# Changing an antibody Fv against Dendrobium SUMO

The target is the small ubiquitin-related modifier (SUMO) from Dendrobium: MSGTNAGEEKKQDQGGTHINLKVKGQDGNELFFRIKRNTQLKKLINAYCERQSIGSDSIAFLFDGRRIGGEQTPHELEMEDGDEIDAMLHQIGG

The starting Fv, with its heavy chain (HC) and light chain (LC) each numbered sequentially: VH: QVQLLESGAVLARPGTSVKISCKASGFTITDSVFHWVKQRPGQGLEWIGGNHQKYEVEMYDPKFQGRVTITADTSTSTVFMELSSLRSEDTAVYYCAREEPKNLDYWGQGTLVTVSS VL: DIQMTQSPSSLSASVGDRVTITCKASQDVSKKLSWYQQKPEKAPKSLIYYASRLADGVPSRFSGSGSGTDYTLTISSLQPEDFATYYCLQLRHSPWTFGGGTKVEIK

Backbone model:
């Protein structure tokens, strides 16, 4: 007999509206962000870039090895809690 | 002048929650970044997390993730920290601080939270 | 987590002495390092940020230096009001971590 808690909807799960993401730079630095799953990733990108004092046009962000854009959301990319984003400098140099 | 005024001391029981406020004056909090810092009696400083109002993101030390929520109410110029599932090691003074980039330039006076069984 | 090793943990000095406090990071923090002063039962006060920039209203006898993993706070001529505990903070790698503190006592 299957339990009633299988397939329960997530109406009380406030953690389902937010996701924790780790952004990791090439030098091994890490920043941990919590954002809504339906928020455009440009907000996270802008927060990261401001904290690192780096222009957003000089850095690329990758999820599962694929470049992500600012208009995408964690929901659209099927990100899960604790997922990692790699931040990589373009080879623009100083 | 910039001032951060925290709420009064709290006596709490284990397993409950506490919500501490930090009222800002002398500047606009909508573009500001705020942080919370813990200091246990006789011990050093420990960063808990922060709230980036401008970008609508939060940052937390993983040790506090799941138990802490940092929010802001711009209409009252107040930042909050809520800490749940309290335990005895949560007895500490909790400071709010404003960040100018790479500097915690203004601090609240601290809020003592005492967790006793 | 980045370990911030602050040395010494305490010291005793006389008014007028030159005091040097060091902070060593377990990884490069790229000058994203700040220094704070805390007097007993008071909130911390900003002294130095970005390794070497003096915060507003801080006397010029305070200075900061360093790069990479090694950072120093110097008080060129210790005054009676400098009796306090000093902390470094790295702001490069999440979570942000403080040094363990250096208590400066007047001899």
């Amino acid at each position: 007999m299957s339990g009633t808690n299988a397939g329960e909807e997530k109406k009380q799960d406030q953690g389902g509206t937010h996701i924790n993401l780790k952004v990791k730079g090439q030098d091994g630095n890490e920043l941990f962000f919590r954002i809504k799953r339906n928020t455009q990733l440009k907000k996270l990108i802008n927060a990261y870039c401001e904290r690192q004092s780096i222009g957003s046009d000089s850095i690329a962000f990758l999820f599962d090895g694929r470049r992500i854009g600012g208009e995408q959301t964690p929901h659209e990319l099927e990100m899960e809690d604790g997922d990692e984003i790699d931040a990589m400098l373009h080879q623009i140099g100083g | 002048q910039v001032q951060l005024l925290e709420s009064g001391a709290v006596l709490a029981r284990p397993g409950t929650s506490v919500k501490i406020s930090c009222k800002a004056s002398g500047f606009t909090i909508t573009d500001s970044v705020f942080h919370w810092v813990k200091q246990r009696p006789g011990q050093g400083l420990e960063w808990i997390g922060g709230n980036h109002q401008k970008y609508e993101v939060e940052m937390y030390d993983p040790k506090f993730q799941g138990r802490v929520t940092i929010t802001a109410d711009t209409s009252t110029s107040t930042v909050f920290m809520e800490l749940s599932s309290l335990r005895s090691e949560d007895t500490a003074v909790y400071y709010c601080a404003r960040e100018e980039p790479k500097n915690l330039d203004y601090w609240g006076q601290g809020t003592l939270v005492t967790v006793s069984s | 987590d980045i370990q911030m090793t602050q040395s010494p943990s305490s010291l005793s000095a006389s008014v007028g002495d030159r005091v040097t406090i060091t902070c060593k990071a377990s990884q490069d923090v790229s000058k994203k390092l700040s220094w704070y002063q805390q007097k007993p039962e008071k909130a911390p006060k900003s002294l130095i940020y970005y390794a070497s920039r003096l915060a507003d209203g801080v006397p010029s006898r305070f200075s900061g230096s360093g790069s990479g993993t090694d950072y120093t706070l110097t008080i060129s001529s210790l005054q009676p009001e400098d009796f306090a505990t000093y902390y470094c903070l790295q702001l490069r790698h999440s979570p942000w971590t403080f040094g363990g503190g250096t208590k400066v006592e007047i001899k």

All structures and outcomes here are computed predictions, so real binding may differ.

## What happens with HC K102P and LC S94R?

The calculation strongly disfavors this mutant. In the starting design, HC K102 in CDR-H3 hydrogen-bonds to the backbone of target R51, despite their like charges. LC S94 in CDR-L3 pairs backbone to backbone with target E30 and rests against L31 and F32. The mutant has no reliable docked structure, so neither change can be singled out, and the starting design remains the current lead.

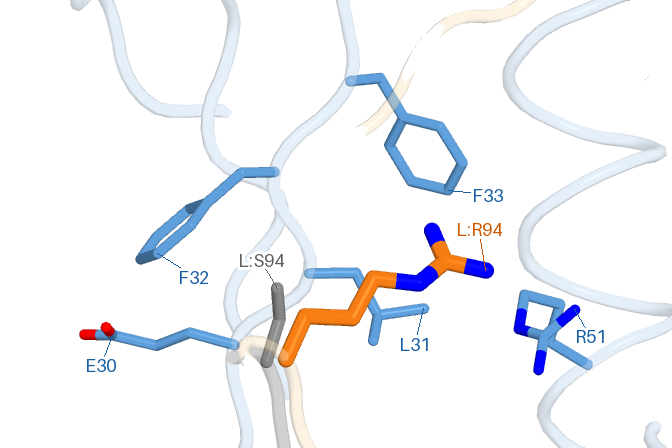
LC S94R overlaid on the earlier pose near target E30, L31 and F32, with the old side chain gray, the new one orange and target residues blue. Dashes in these pictures mark polar contacts in a single prediction; the text counts only contacts that most of the models share.

## How does LC H93S fare?

It is strongly favored and becomes the current lead. The histidine in CDR-L3 lay against target N29, whereas serine touches E30 and hydrogen-bonds to its backbone. Next door, LC R92 gains a bond to the backbone of target D27. A smaller residue plausibly lets the loop settle against this strand edge, even though some contacts with target N20 and F32 disappear.

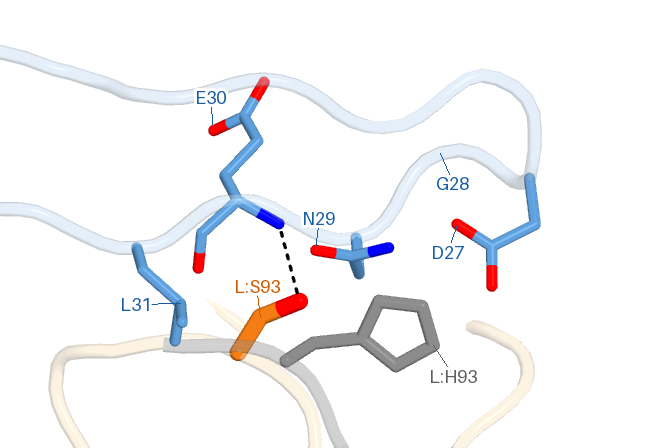
LC H93S beside target residues D27 through L31.

## What do LC K32Y and R92G do together?

The pair is favored, and both changes join the current lead. LC R92 gives up a salt bridge and a backbone bond to target D27, leaving a glycine that only brushes N29, E30 and L31. In CDR-L1, LC Y32 grazes target Q52, where lysine had no consistent contact.

Meanwhile, LC S30 gains hydrogen bonds to target D27 and N29. Removing the arginine may make room for it, though the credit belongs to the pair.

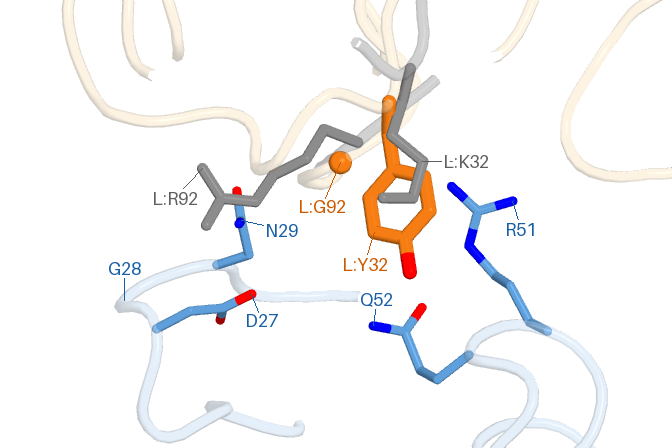
LC R92G and K32Y with target D27, N29, R51 and Q52.

## What comes of HC Y55D?

This mutant is disfavored. The CDR-H2 tyrosine lies along the target helix, covering K43, N46, A47 and E50, while aspartate just reaches K43. The pose shifts, and HC H52 loses its hydrogen bond to target E50. A short, charged side chain is probably a poor substitute for the ring's broad surface.

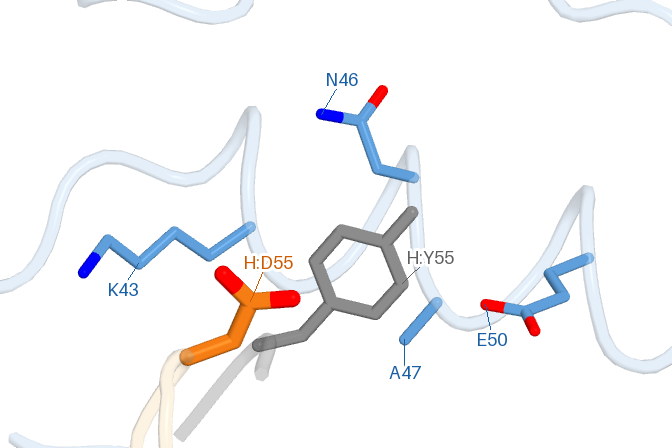
HC Y55D facing target K43, N46, A47 and E50.

## How do LC G92L and S94F turn out?

They are strongly disfavored, and no dependable pose emerges. In the current lead, LC G92 skims the target strand, while LC S94 bonds to the backbones of target E30 and F32. Backbone pairing needs a close approach, which two bulky side chains could obstruct.

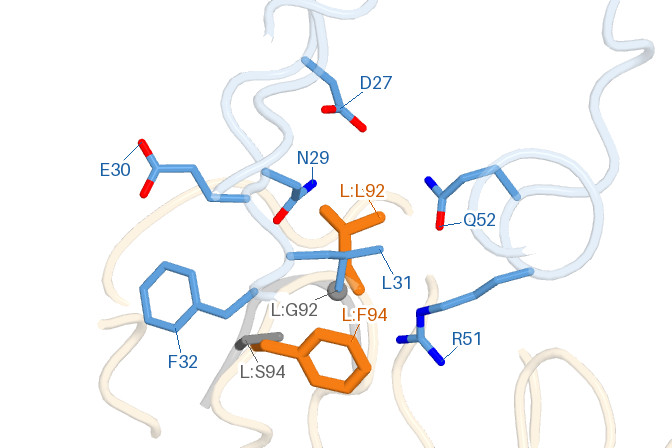
LC S94F and G92L overlaid on the earlier pose near target N29 through F32, R51 and Q52.

## What is the effect of LC S93D?

The calculation strongly disfavors it. Aspartate keeps the bond to the backbone of target E30, but loses the one serine makes to N29 in the current lead. LC S30 also loses its bond to that asparagine. The likely problem is a negative charge placed close to target E30 and D27.

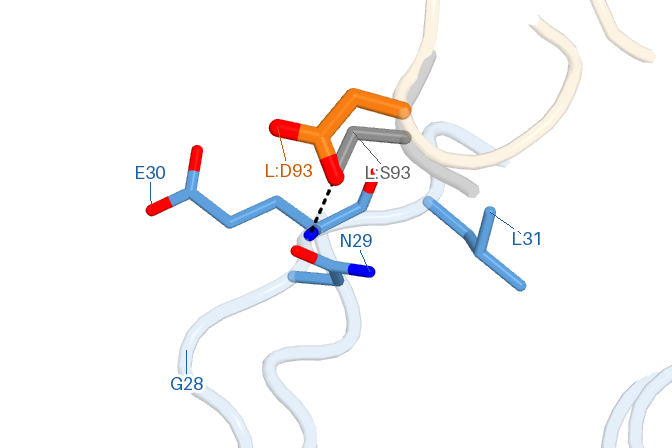
LC S93D next to target G28, N29, E30 and L31.

## Where do LC Q27T and S30I lead?

The result is a disfavored mutant. LC Q27 only grazed target G28 and N29, and threonine makes no lasting contact. Isoleucine has no hydroxyl to maintain the bonds from LC S30 to target D27 and N29. That seems the larger loss, although the two CDR-L1 changes are not separated.

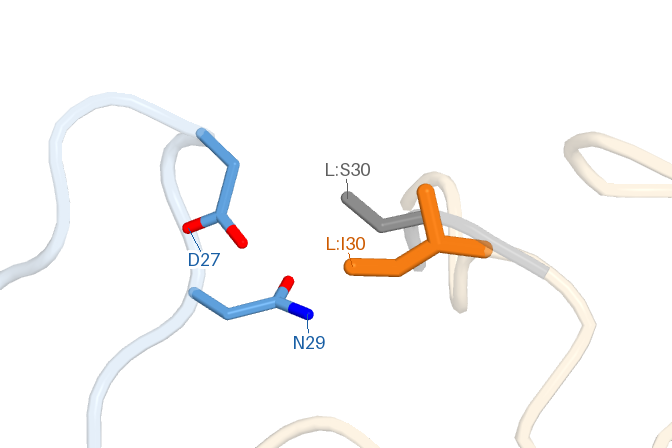
LC S30I near target D27 and N29.

## What about HC Y55T with V57W?

This combination is strongly disfavored. HC T55 still touches target K43 and A47, but no longer N46 or E50. HC W57 keeps valine's contacts with target F33 and A47 while losing I35, and the bond from HC H52 to target E50 goes too. Tryptophan may be too large to nestle between strand and helix, but losing the tyrosine could also account for the result.

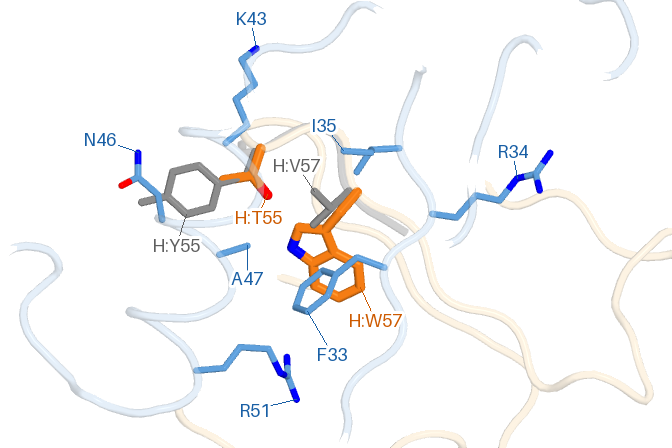
HC V57W and Y55T among target F33, I35, K43, N46 and A47.

## How does the calculation treat LC D28H and S93V?

It neither favors nor disfavors them, so the current lead stays. LC H28 loses aspartate's faint contact with target N29. LC V93 gives up both of serine's hydrogen bonds and only skims target G28 and E30. Elsewhere, LC Y32 gains a bond to target D27 and LC S30 switches to its backbone, perhaps compensating. This suggests that being compact and uncharged matters more at LC 93 than having a hydroxyl.

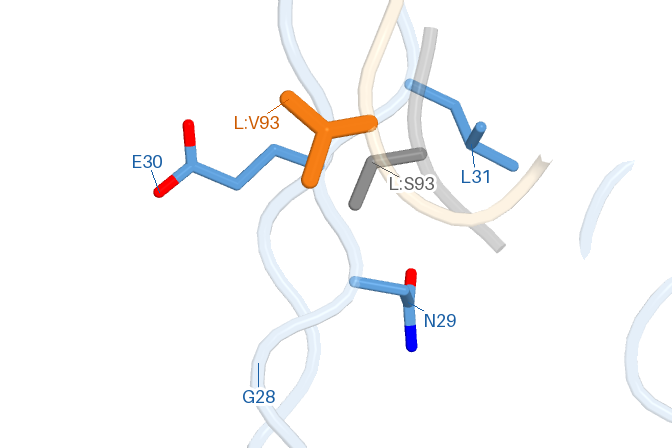
LC S93V alongside target G28 through L31.

## What follows from LC L91P and G92P?

The double proline is strongly disfavored. LC 91 loses its backbone hydrogen bond to target R51, and LC 92 moves from the strand toward target R51, Q52 and S53. The backbone pairing of LC S94 with target E30 also breaks, as do both LC S30 bonds. Proline restricts backbone angles, so two in a row probably reshape CDR-L3.

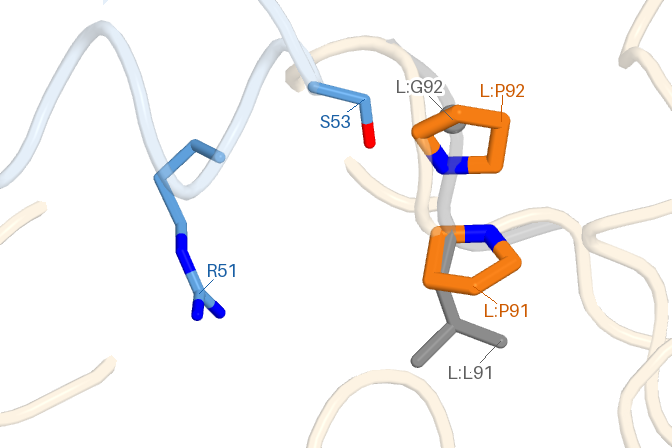
LC G92P and L91P near target R51 and S53, with the old binder overlaid on the new pose.

## How do LC V29S and G92L compare with the current lead?

They are disfavored. LC S29 loses valine's light touch on target N29, while LC L92 now presses against that residue. LC S30 loses its bonds to target D27 and N29, so leucine may be crowding this corner. However, the change at LC 29 could also unsettle CDR-L1.

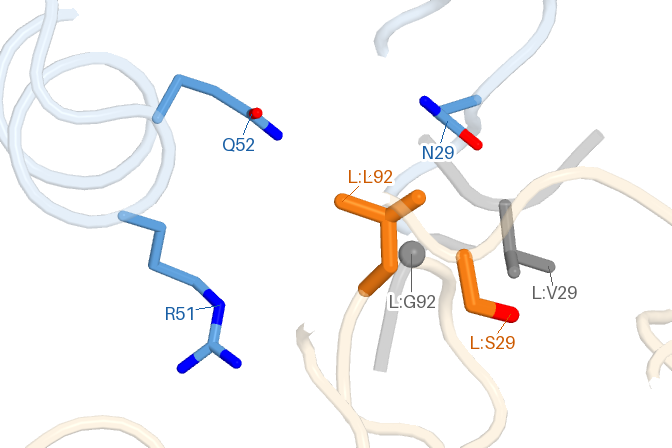
LC G92L and V29S with target N29, R51 and Q52.

## What happens when HC Y55S meets LC Y32K?

The calculation strongly disfavors the mutant. The restored LC K32 hydrogen-bonds to target Q52, but HC S55 keeps only faint contact with target K43 and A47. Neighboring HC E56 also stops packing against target K43. Reduced coverage of the helix fits the other replacements of HC Y55, though the lysine may share responsibility.

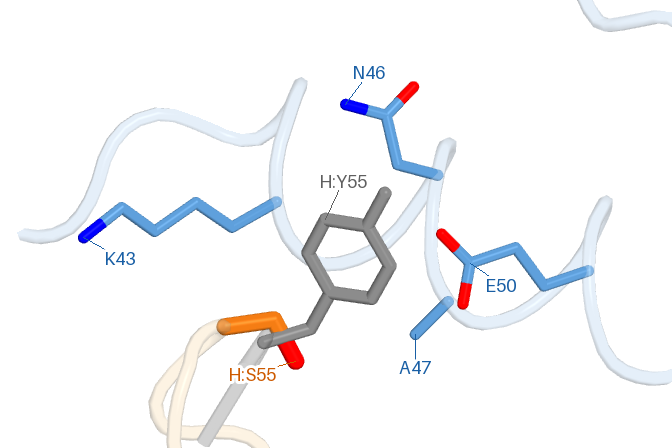
HC Y55S opposite target K43, N46, A47 and E50.

## What do LC S30G and L91F bring?

Together they are disfavored. Glycine drops the bonds from LC 30 to target D27 and N29. With phenylalanine at LC 91, the backbone bond to target R51 fades to a glancing contact. Both sites lose polar interactions, and either could explain the outcome.

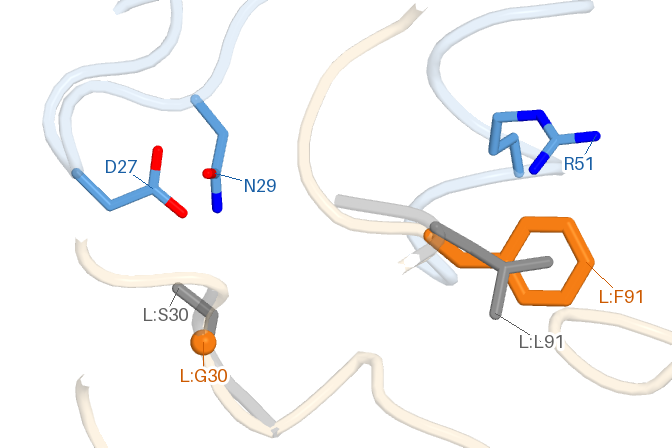
LC S30G and L91F with target D27, N29 and R51.

## And LC S30Y on its own?

It is disfavored by the calculation. Tyrosine lies against target D27 and N29 and bonds to the D27 backbone, replacing serine's bonds to both residues. The added surface apparently does not make up for the short polar links that serine forms here.

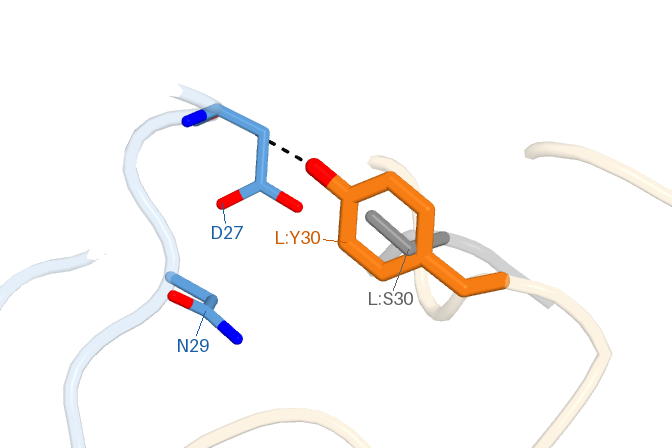
LC S30Y against target D27 and N29.

## What is the outcome of HC H52N and LC V29A?

The calculation has no real preference, and neither change is kept. HC N52 loses histidine's bond to target E50 and just touches A47, but HC K54 forms a salt bridge with that glutamate, possibly making up the difference. LC A29 drops a marginal contact with target N29, and LC S30 loses its bond to target D27.

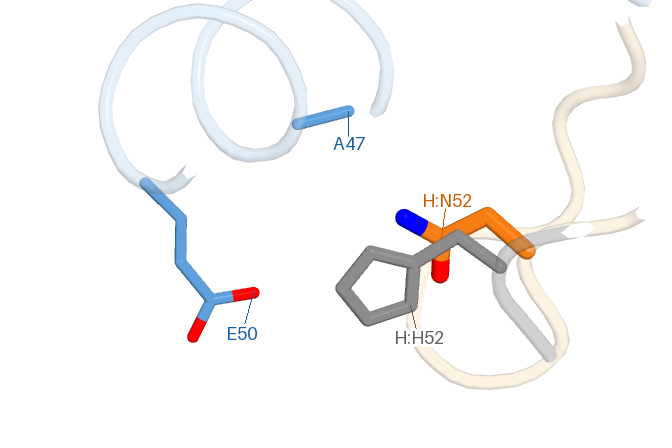
HC H52N near target A47 and E50.

## How do LC G92S and S94T perform?

This mutant is neither favored nor disfavored, so it is not carried forward. LC S92 skims the same residues as glycine. LC T94 retains the bonds to the backbones of target E30 and F32, though with less packing, while LC S30 and S93 lose their bonds to target N29. Modest side chains appear to fit at both positions.

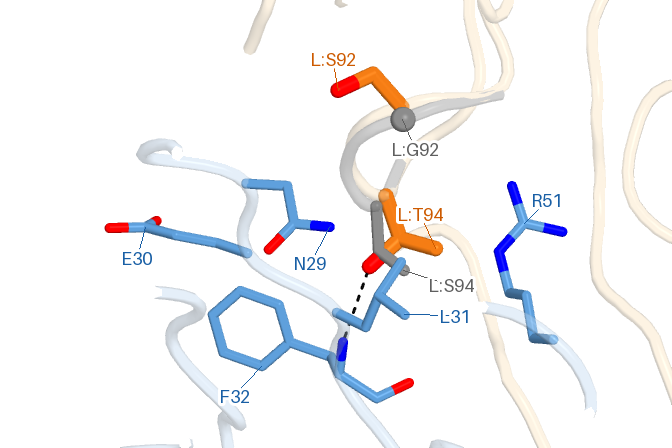
LC S94T and G92S near target N29 through F32 and R51.

## What results from LC S94A and W96Y?

The calculation favors the pair, which becomes part of the current lead. The pose shifts: LC A94 stays against target L31, but its backbone now bonds to target N29, Q52 and the backbone of R51, instead of E30 and F32. Where LC W96 simply rested on target R51, tyrosine hydrogen-bonds to both its side chain and its backbone.

HC W47 gains contact with target L31, and HC M59 with R51, while LC S30 loses both its bonds. A closer fit around the end of the helix may explain the gain, but neither change is tested alone.

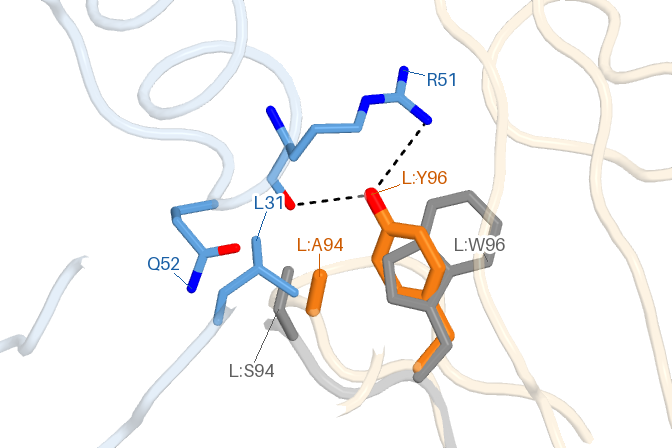
LC S94A and W96Y with target L31, R51 and Q52, the old binder overlaid on the new pose.

## What does HC E58T do?

It is disfavored. Threonine preserves the backbone pairing between CDR-H2 and target R34, but cannot form glutamate's salt bridge with it. LC A94 also loses its bond to the backbone of target R51. The charge pair probably adds something that backbone pairing alone cannot supply.

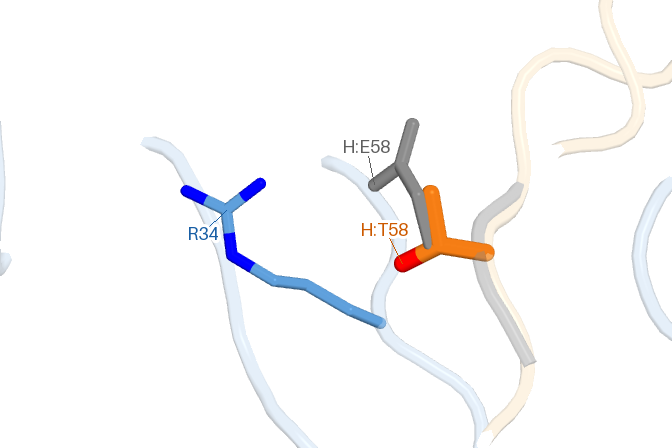
HC E58T beside target R34.

## What does this target want from a binder?

The best design overall carries LC K32Y, R92G, H93S, S94A and W96Y, with the HC unchanged. It is strongly favored over the start, and its interface is predicted with confidence.

Its sequence is: VH: QVQLLESGAVLARPGTSVKISCKASGFTITDSVFHWVKQRPGQGLEWIGGNHQKYEVEMYDPKFQGRVTITADTSTSTVFMELSSLRSEDTAVYYCAREEPKNLDYWGQGTLVTVSS VL: DIQMTQSPSSLSASVGDRVTITCKASQDVSKYLSWYQQKPEKAPKSLIYYASRLADGVPSRFSGSGSGTDYTLTISSLQPEDFATYYCLQLGSAPYTFGGGTKVEIK

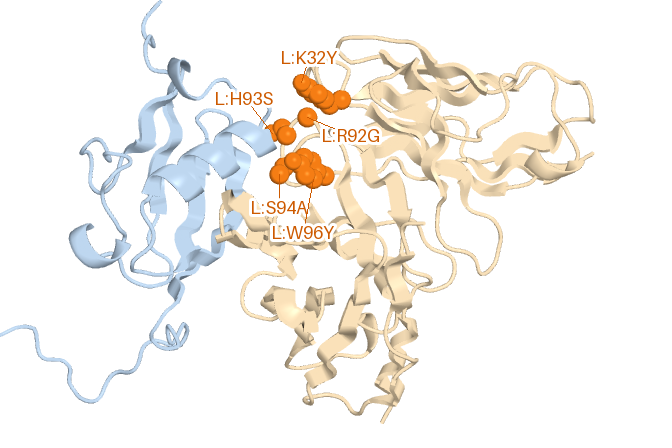
The final complex, with the target pale blue, the binder pale orange and side chains that differ from the start as orange spheres.

On the HC, the predictions favor a broad aromatic residue at 55 to cover target K43, N46 and A47, and an acidic one at 58 to meet target R34. HC V57 and M59 provide hydrophobic contact with target F33, while HC E56 and E99 form salt bridges with target K43 and R51. Of these four supporting residues, only V57 is ever varied, and never alone.

On the LC, the predictions favor small, uncharged residues at 92 to 94, which appear to let the CDR-L3 backbone approach the target. Tyrosine at 96, paired with alanine at 94, supplies hydrogen bonds to target R51, and tyrosine at 32 rests on target S53. Serine is preferred at LC 30 in the earlier pose, although its bonds are absent from the final one.

The calculations argue against shrinking HC Y55, removing the charge at HC 58 or putting an acid at LC 93. Bulk at LC 92 or 94 and prolines at LC 91 and 92 also look unpromising, though that evidence comes from paired changes.